Nanobody substitutions at a thioredoxin surface

A leucine in a β-strand of the target, a thioredoxin from Cytophagales, offers its backbone as a hydrogen-bonding partner to the nanobody studied here. Around it lie hydrophobic side chains, several lysines and an acidic stretch of helix. All structures and binding effects described below are computed, and none is measured.

Target sequence: MPKKNPKEIITKGLDAVLVDFRADWCGPCQTMDPIIEEVLDGLGGKIKLLKLNIDKHPQMAQQFAVRSIPHYILFKKGKILWRKGGILPKRELEKALKGFV

Starting nanobody: QVQLVESGGGSVQAGGSLRLSCAASGTTDLIQIMGWFRQAPGKEREGVAALNTGSGRTYYADSVKGRFTVSLDNAKNTVYLQMNSLKPEDTALYYCAASIVIGANPLAPALYDYWGQGTQVTVSA

Co-folded model of the target and the binder:
């Protein structure tokens, strides 16, 4: 059974992965949860979702210069295709991600 | 690392019920979805039920809808499979699985990276 960790998913995966940098104390992160799920479902699940708690994975946040949360980065084969800090409307998230499916 | 330990398997007669448990340990904060799979001798492993640990959304194979229920106890990092109205066709080795990503088909084994060792369910006529 291959085991996948966050770094391998981002760098070695063939699939597009949206990384959601967040924390338990982050209210706006929770507001975005249903929006992200709905958008990714609407894109046919072609973009994988990886949630990273910055308190538990601080080196990953530092590596990608995540200075505030929520923060979203779309990766494919180790390359950043798109990133956005802060909350955003559903339609804006849809528009941003649709071009990468 | 995530470790999964199933329990609750056993033998019952058709029409009976069993409840399977799967306790997760390790880096469980990373888990996005947990699923139950089963494999009968000579058959391929198939998805039975899955649960998105964030939203609580559940997914079921058509063959078990209305009979099986998947649920989560977040405090114990434990997912359950309540199996009612069991049929001999439900006989299989049942596996708990987990993924740190959410993908297109929550019942596809390929989505899942972490697997338990399985618990046997035997349903006699």

Numbering is sequential along each chain and follows no antibody scheme. That leucine is target L49, and its partner is I102 in the binder's CDR3 loop. Binder I100 and V101 rest against target I9, CDR1 reaches target P6, K51, K56 and H57, and CDR2 faces target E37 and D41. Every substitution is made in the binder, and each variant is built on and compared with the running best, initially the starting nanobody.

Variant 1. What does L30I + R57Q + G103L do to the starting design? Result: It is predicted to bind more weakly. Originally, binder L30 lies against target P6 and H57, R57 forms a salt bridge with target D41, and G103 grazes target G45 and K48. The variant has no reliable pose. Neutral glutamine cannot keep the salt bridge, which may matter, but the substitutions cannot be judged separately.

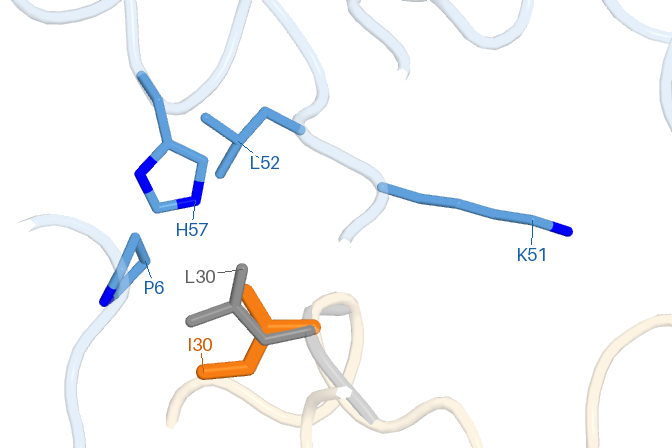
L30I near target P6, K51, L52 and H57, overlaid on the earlier pose, with the old side chain gray, the new one orange and target residues blue. Throughout, dashed lines are the polar contacts of just the one model drawn; a bond that most other predictions lack is treated as absent in the text.

Variant 2. How does L30E + Q32T + G103L fare? Result: The modelled interaction gets weaker, and the nanobody's placement becomes uncertain. Glutamate puts a charge where leucine met target P6 and H57, while threonine shortens the side chain that lay against target K51. Either change, or the added bulk at binder position 103, could be responsible.

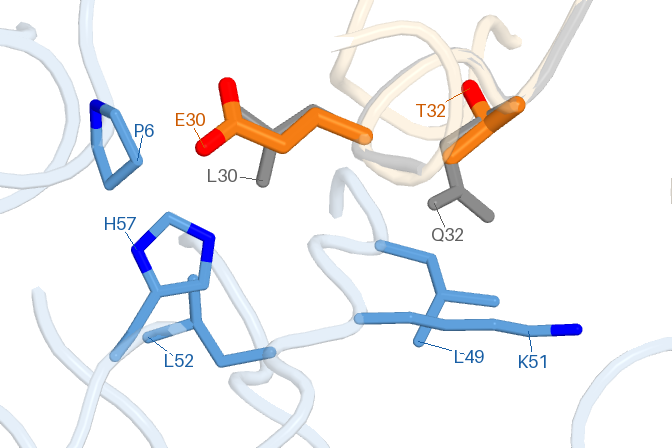
L30E and Q32T overlaid on the earlier pose, near target P6, L49, K51, L52 and H57.

Variant 3. What follows from D29Y + N52S + Y112F, one substitution in each CDR? Result: The combination is expected to hurt. Binder D29 had touched target K56 and hydrogen-bonded to H57, whereas binder N52 and Y112 only brushed target E37 and M1, respectively. Losing an acid beside a lysine is a plausible cost, though no dependable pose is available to check this.

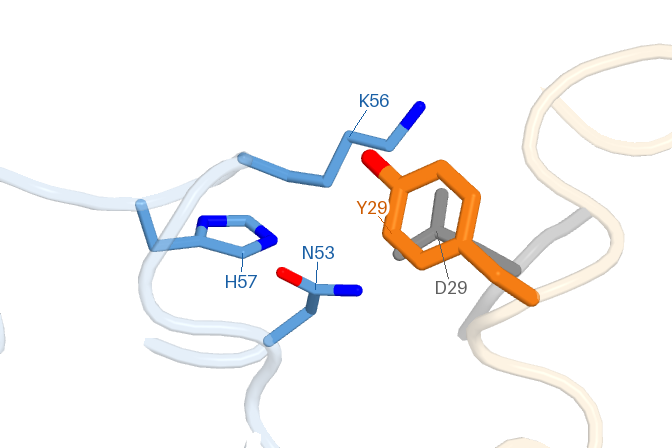
D29Y beside target N53, K56 and H57.

Variant 4. How does D29K + N52L + D113G compare? Result: Weaker binding is predicted, with no clear docking arrangement. Lysine brings a positive charge near target K56, leucine removes a polar group near target E37, and glycine deletes the side chain that touched target K4. Their individual effects remain unknown here.

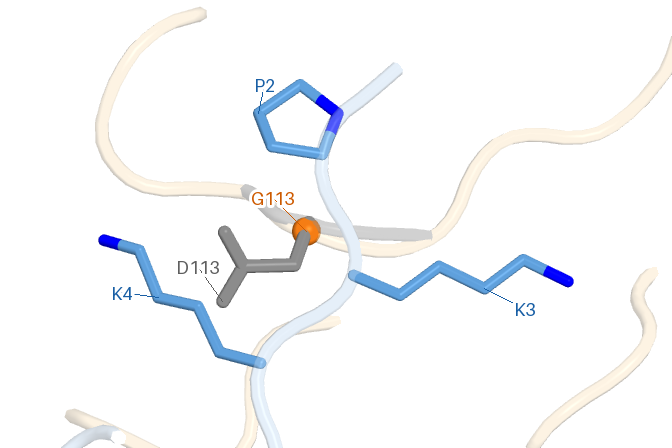
D113G overlaid on the earlier pose, near target P2, K3 and K4.

Variant 5. What is the effect of L30V + S55R + D113W? Result: This variant is predicted to bind more weakly and cannot be placed with confidence. Valine has less reach toward target P6 and H57. Arginine replaces a serine that hydrogen-bonded to target E37, and tryptophan adds a large ring beside target K4. Poor fit is possible at any of these positions.

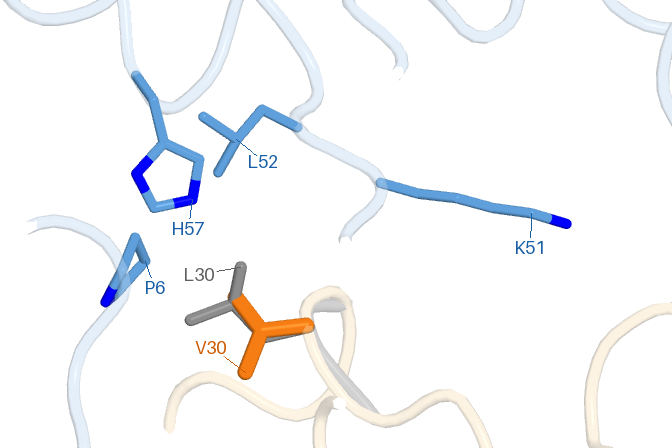
L30V overlaid on the earlier pose, near target P6, K51, L52 and H57.

Variant 6. What happens with G103S alone, in CDR3? Result: The modelled interaction gets weaker. Glycine made only glancing contact with target G45 and K48, and with serine the pose is unresolved. Serine restricts the backbone more than glycine, but the contacts do not explain the loss.

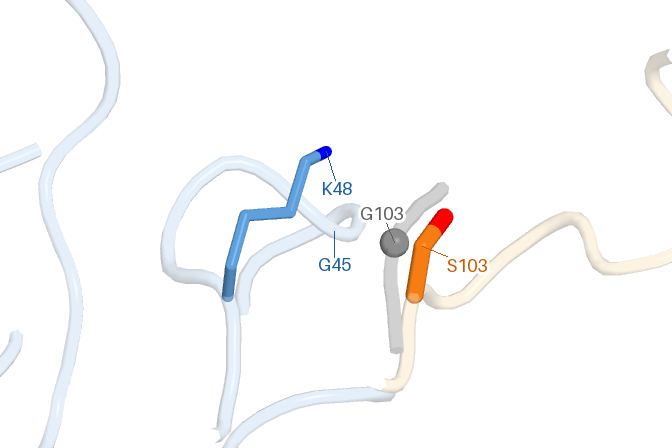
G103S near target G45 and K48.

Variant 7. How does Q32A, in CDR1, affect binding? Result: It is expected to help. Glutamine lay against target K51, while alanine makes no lasting contact. Elsewhere, binder N52 gains a hydrogen bond to target E37, and binder V101 gains contact with target L50. Trimming the side chain may let the other loops settle more closely. Q32A is carried forward into the running best.

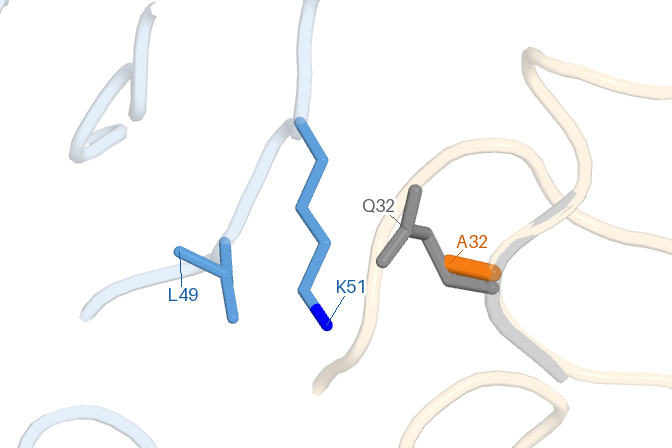
Q32A beside target L49 and K51.

Variant 8. What does I100F do in CDR3? Result: Predicted binding stays about the same. Isoleucine nestles among target N5, P6, I9 and L50, whereas phenylalanine keeps only I9. The larger hydrophobic ring may compensate there, showing that fewer partners need not mean a poorer prediction. The running best keeps I100.

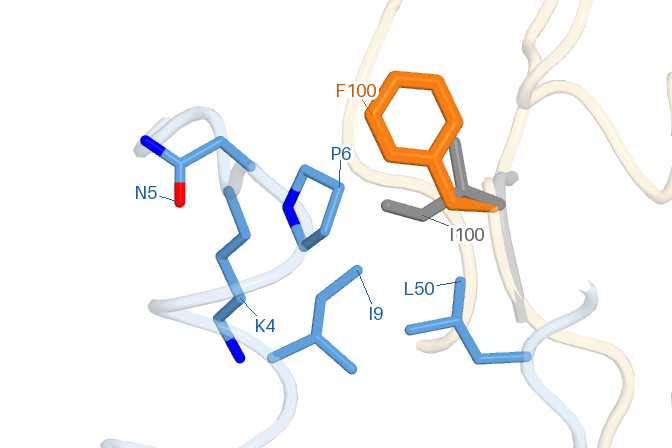
I100F among target K4, N5, P6, I9 and L50.

Variant 9. What comes of L30M + G103S + D113G? Result: It is predicted to bind much more tightly. Flexible M30 retains target P6 and H57 and also reaches L52. S103 now rests on target K48, and G113 just skims target K3 and K4. Binder I100 exchanges target N5 for K4, I102 gains target K51, and A104 gains target D41, although D29 loses its hold on target K56 and H57. No single substitution can take the credit. G103S hurt the prediction alone on the starting design, so its effect may depend on context, or the others may outweigh it. All three join the running best.

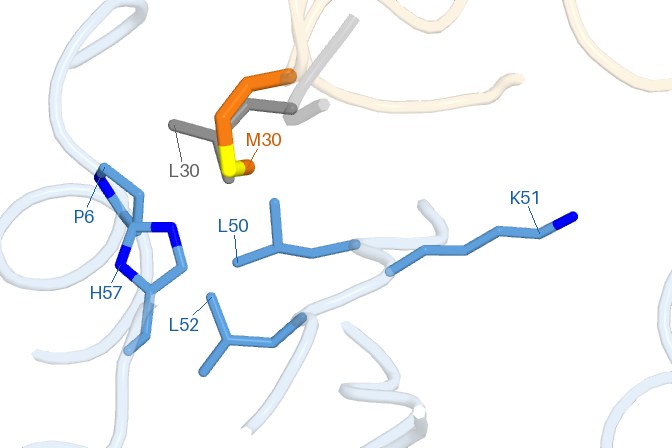
L30M near target P6, L50, K51, L52 and H57.

Variant 10. How does CDR3 respond to I100V + A104L + Y114W? Result: The modelled interaction gets much weaker, leaving no trustworthy pose. Valine shrinks the side chain that met target K4, P6, I9 and L50. Leucine adds hydrophobic bulk beside target D41, and tryptophan enlarges the ring lying on target K4. Lost packing and crowding are both possible causes.

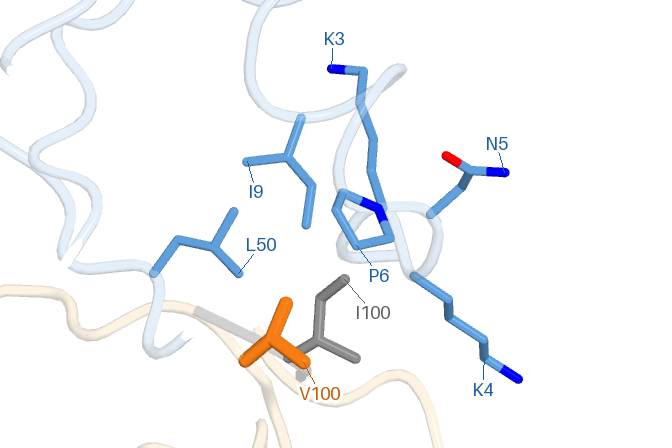
I100V among target K3, K4, N5, P6, I9 and L50.

Variant 11. What is the effect of Y59V in CDR2? Result: It is expected to hurt greatly. Tyrosine only brushes target E37, valine has no persistent partner, and binder M30 loses contact with target P6. So light a direct contact hardly explains the drop, and the ring may instead support the binder's loop arrangement.

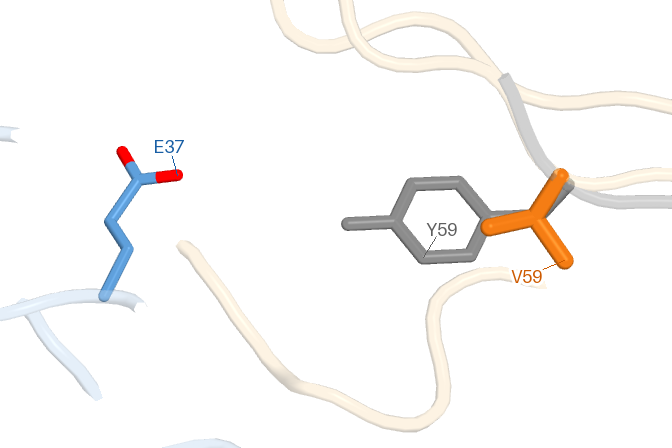
Y59V near target E37.

Variant 12. How does L111F, in CDR3, compare? Result: Much weaker binding is predicted. Leucine lies against target K48, whose side chain offers a hydrocarbon stretch below its charged tip. With phenylalanine, the nanobody has no well-defined placement. The ring is also hydrophobic, so its size or shape is the likelier problem.

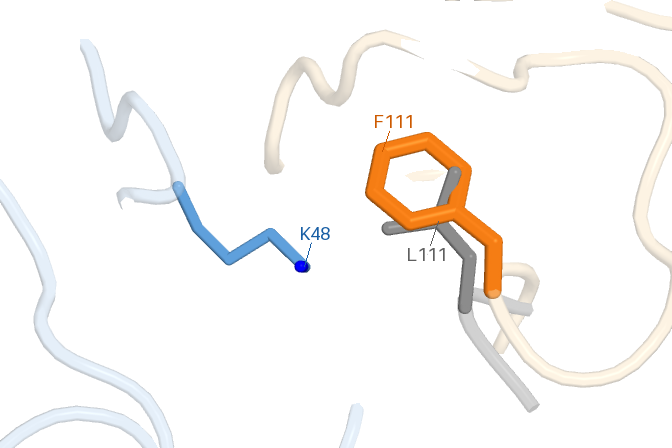
L111F beside target K48.

Variant 13. What happens with S55D + Y59F + I102S? Result: The variant is predicted to bind far more weakly, and its pose is uncertain. Binder S55 and Y59 both grazed target E37, and the substitutions add a negative charge and remove a hydroxyl there. I102 lay against target L49 and K51. Serine could still make the backbone hydrogen bond to L49, but supplies little hydrophobic surface. The blame cannot be divided.

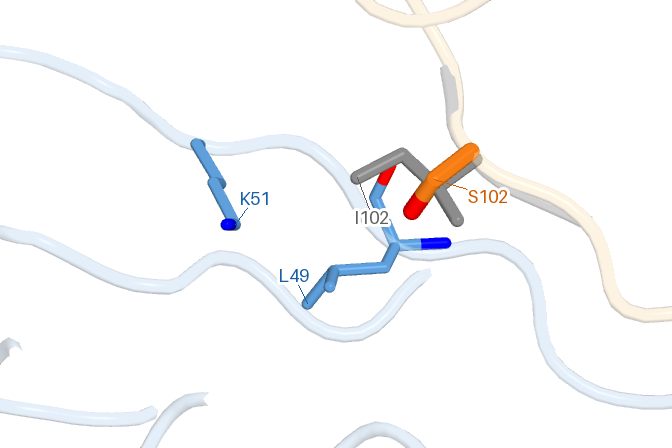
I102S overlaid on the earlier pose, beside target L49 and K51.

Variant 14. What does V101L do in CDR3? Result: The modelled interaction gets much stronger. Valine touched target I9, K48 and L50, while leucine keeps I9 and L50 and lets go of K48. No new partner explains the gain, but the longer side chain may fill this hydrophobic patch better. The running best takes on V101L.

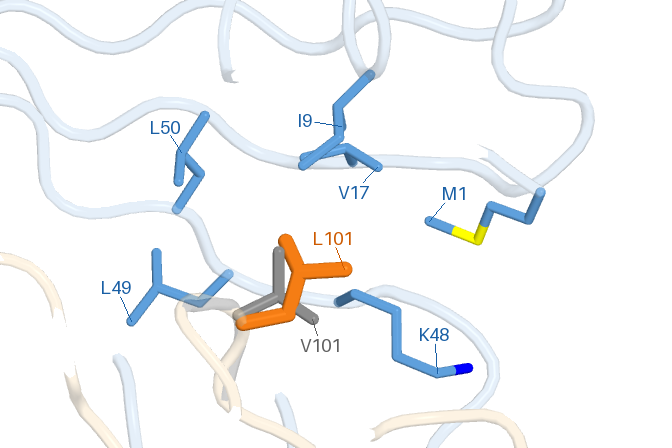
V101L among target M1, I9, V17, K48, L49 and L50.

Variant 15. How does D29N, in CDR1, fare? Result: It is expected to hurt badly, and no reliable pose emerges. By now the aspartate makes only slight contact with target K56. Asparagine is similar in size but neutral, suggesting that the charge matters even without close contact. This would also fit the predicted losses in the combinations containing D29Y and D29K.

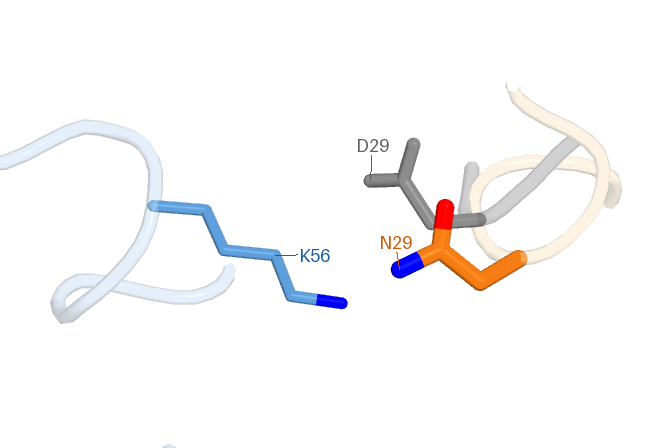
D29N overlaid on the earlier pose, near target K56.

Variant 16. What follows from G113D, which restores the starting residue? Result: It is predicted to bind much more weakly. Glycine only skimmed target K3 and K4, whereas aspartate presses against K4 and forms a salt bridge with it. Meanwhile, binder I100 loses target P6, A110 loses its backbone hydrogen bond to target K3, and Y114 loses target K4. The salt bridge seems to come at the expense of the surrounding fit. This isolated reversal supports glycine here, and G113 stays.

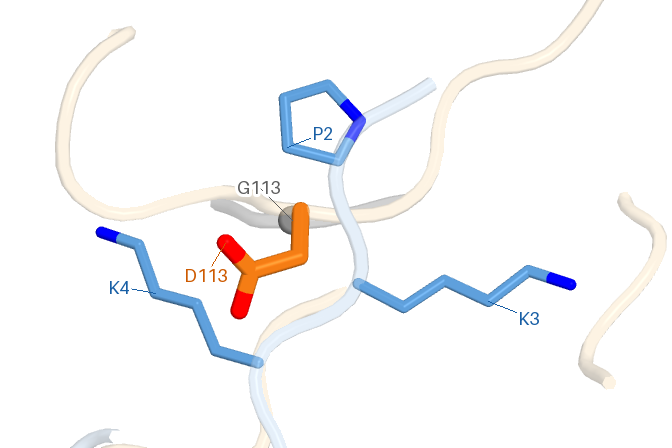
G113D beside target P2, K3 and K4.

The overall best is variant 14, carrying L30M + Q32A + V101L + G103S + D113G. It has a confidently modelled interface and is predicted to bind much more tightly than the starting nanobody.

Final nanobody: QVQLVESGGGSVQAGGSLRLSCAASGTTDMIAIMGWFRQAPGKEREGVAALNTGSGRTYYADSVKGRFTVSLDNAKNTVYLQMNSLKPEDTALYYCAASILISANPLAPALYGYWGQGTQVTVSA

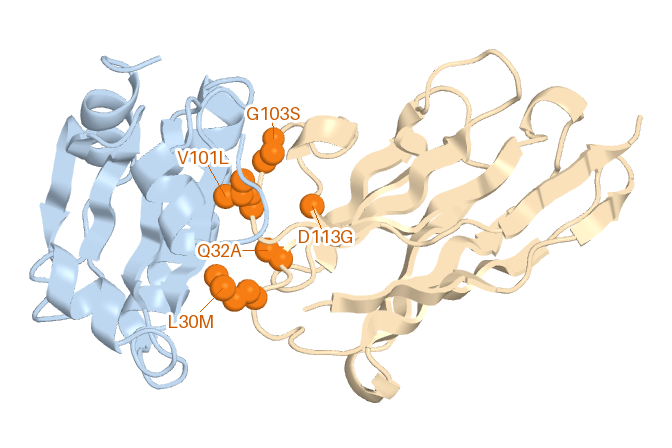
The whole final complex, with the target pale blue, the binder pale orange and side chains that differ from the start shown as orange spheres.

For this target, the predictions favor a hydrophobic CDR3 core. Binder I100 and L101 cover target I9 and L50, with leucine clearly preferred to valine at 101 and phenylalanine tolerated at 100. Binder I102 pairs its backbone with target L49 and lies against L49 and K51. Around this core, binder M30 meets target P6, S103 and L111 meet target K48, and Y114 meets target K4. Polar contacts complete the modelled interface: binder R57 forms salt bridges with target E37 and D41, N105 hydrogen-bonds to the backbone of target G44, and the A110 backbone bonds to target K3.

The predictions also favor small residues at binder positions 32 and 113, and keeping D29 and Y59 despite their light contacts. They argue against neutralizing position 29, replacing the ring at 59 with valine, enlarging 111 to phenylalanine, or gaining a salt bridge at 113 at the cost of neighboring contacts.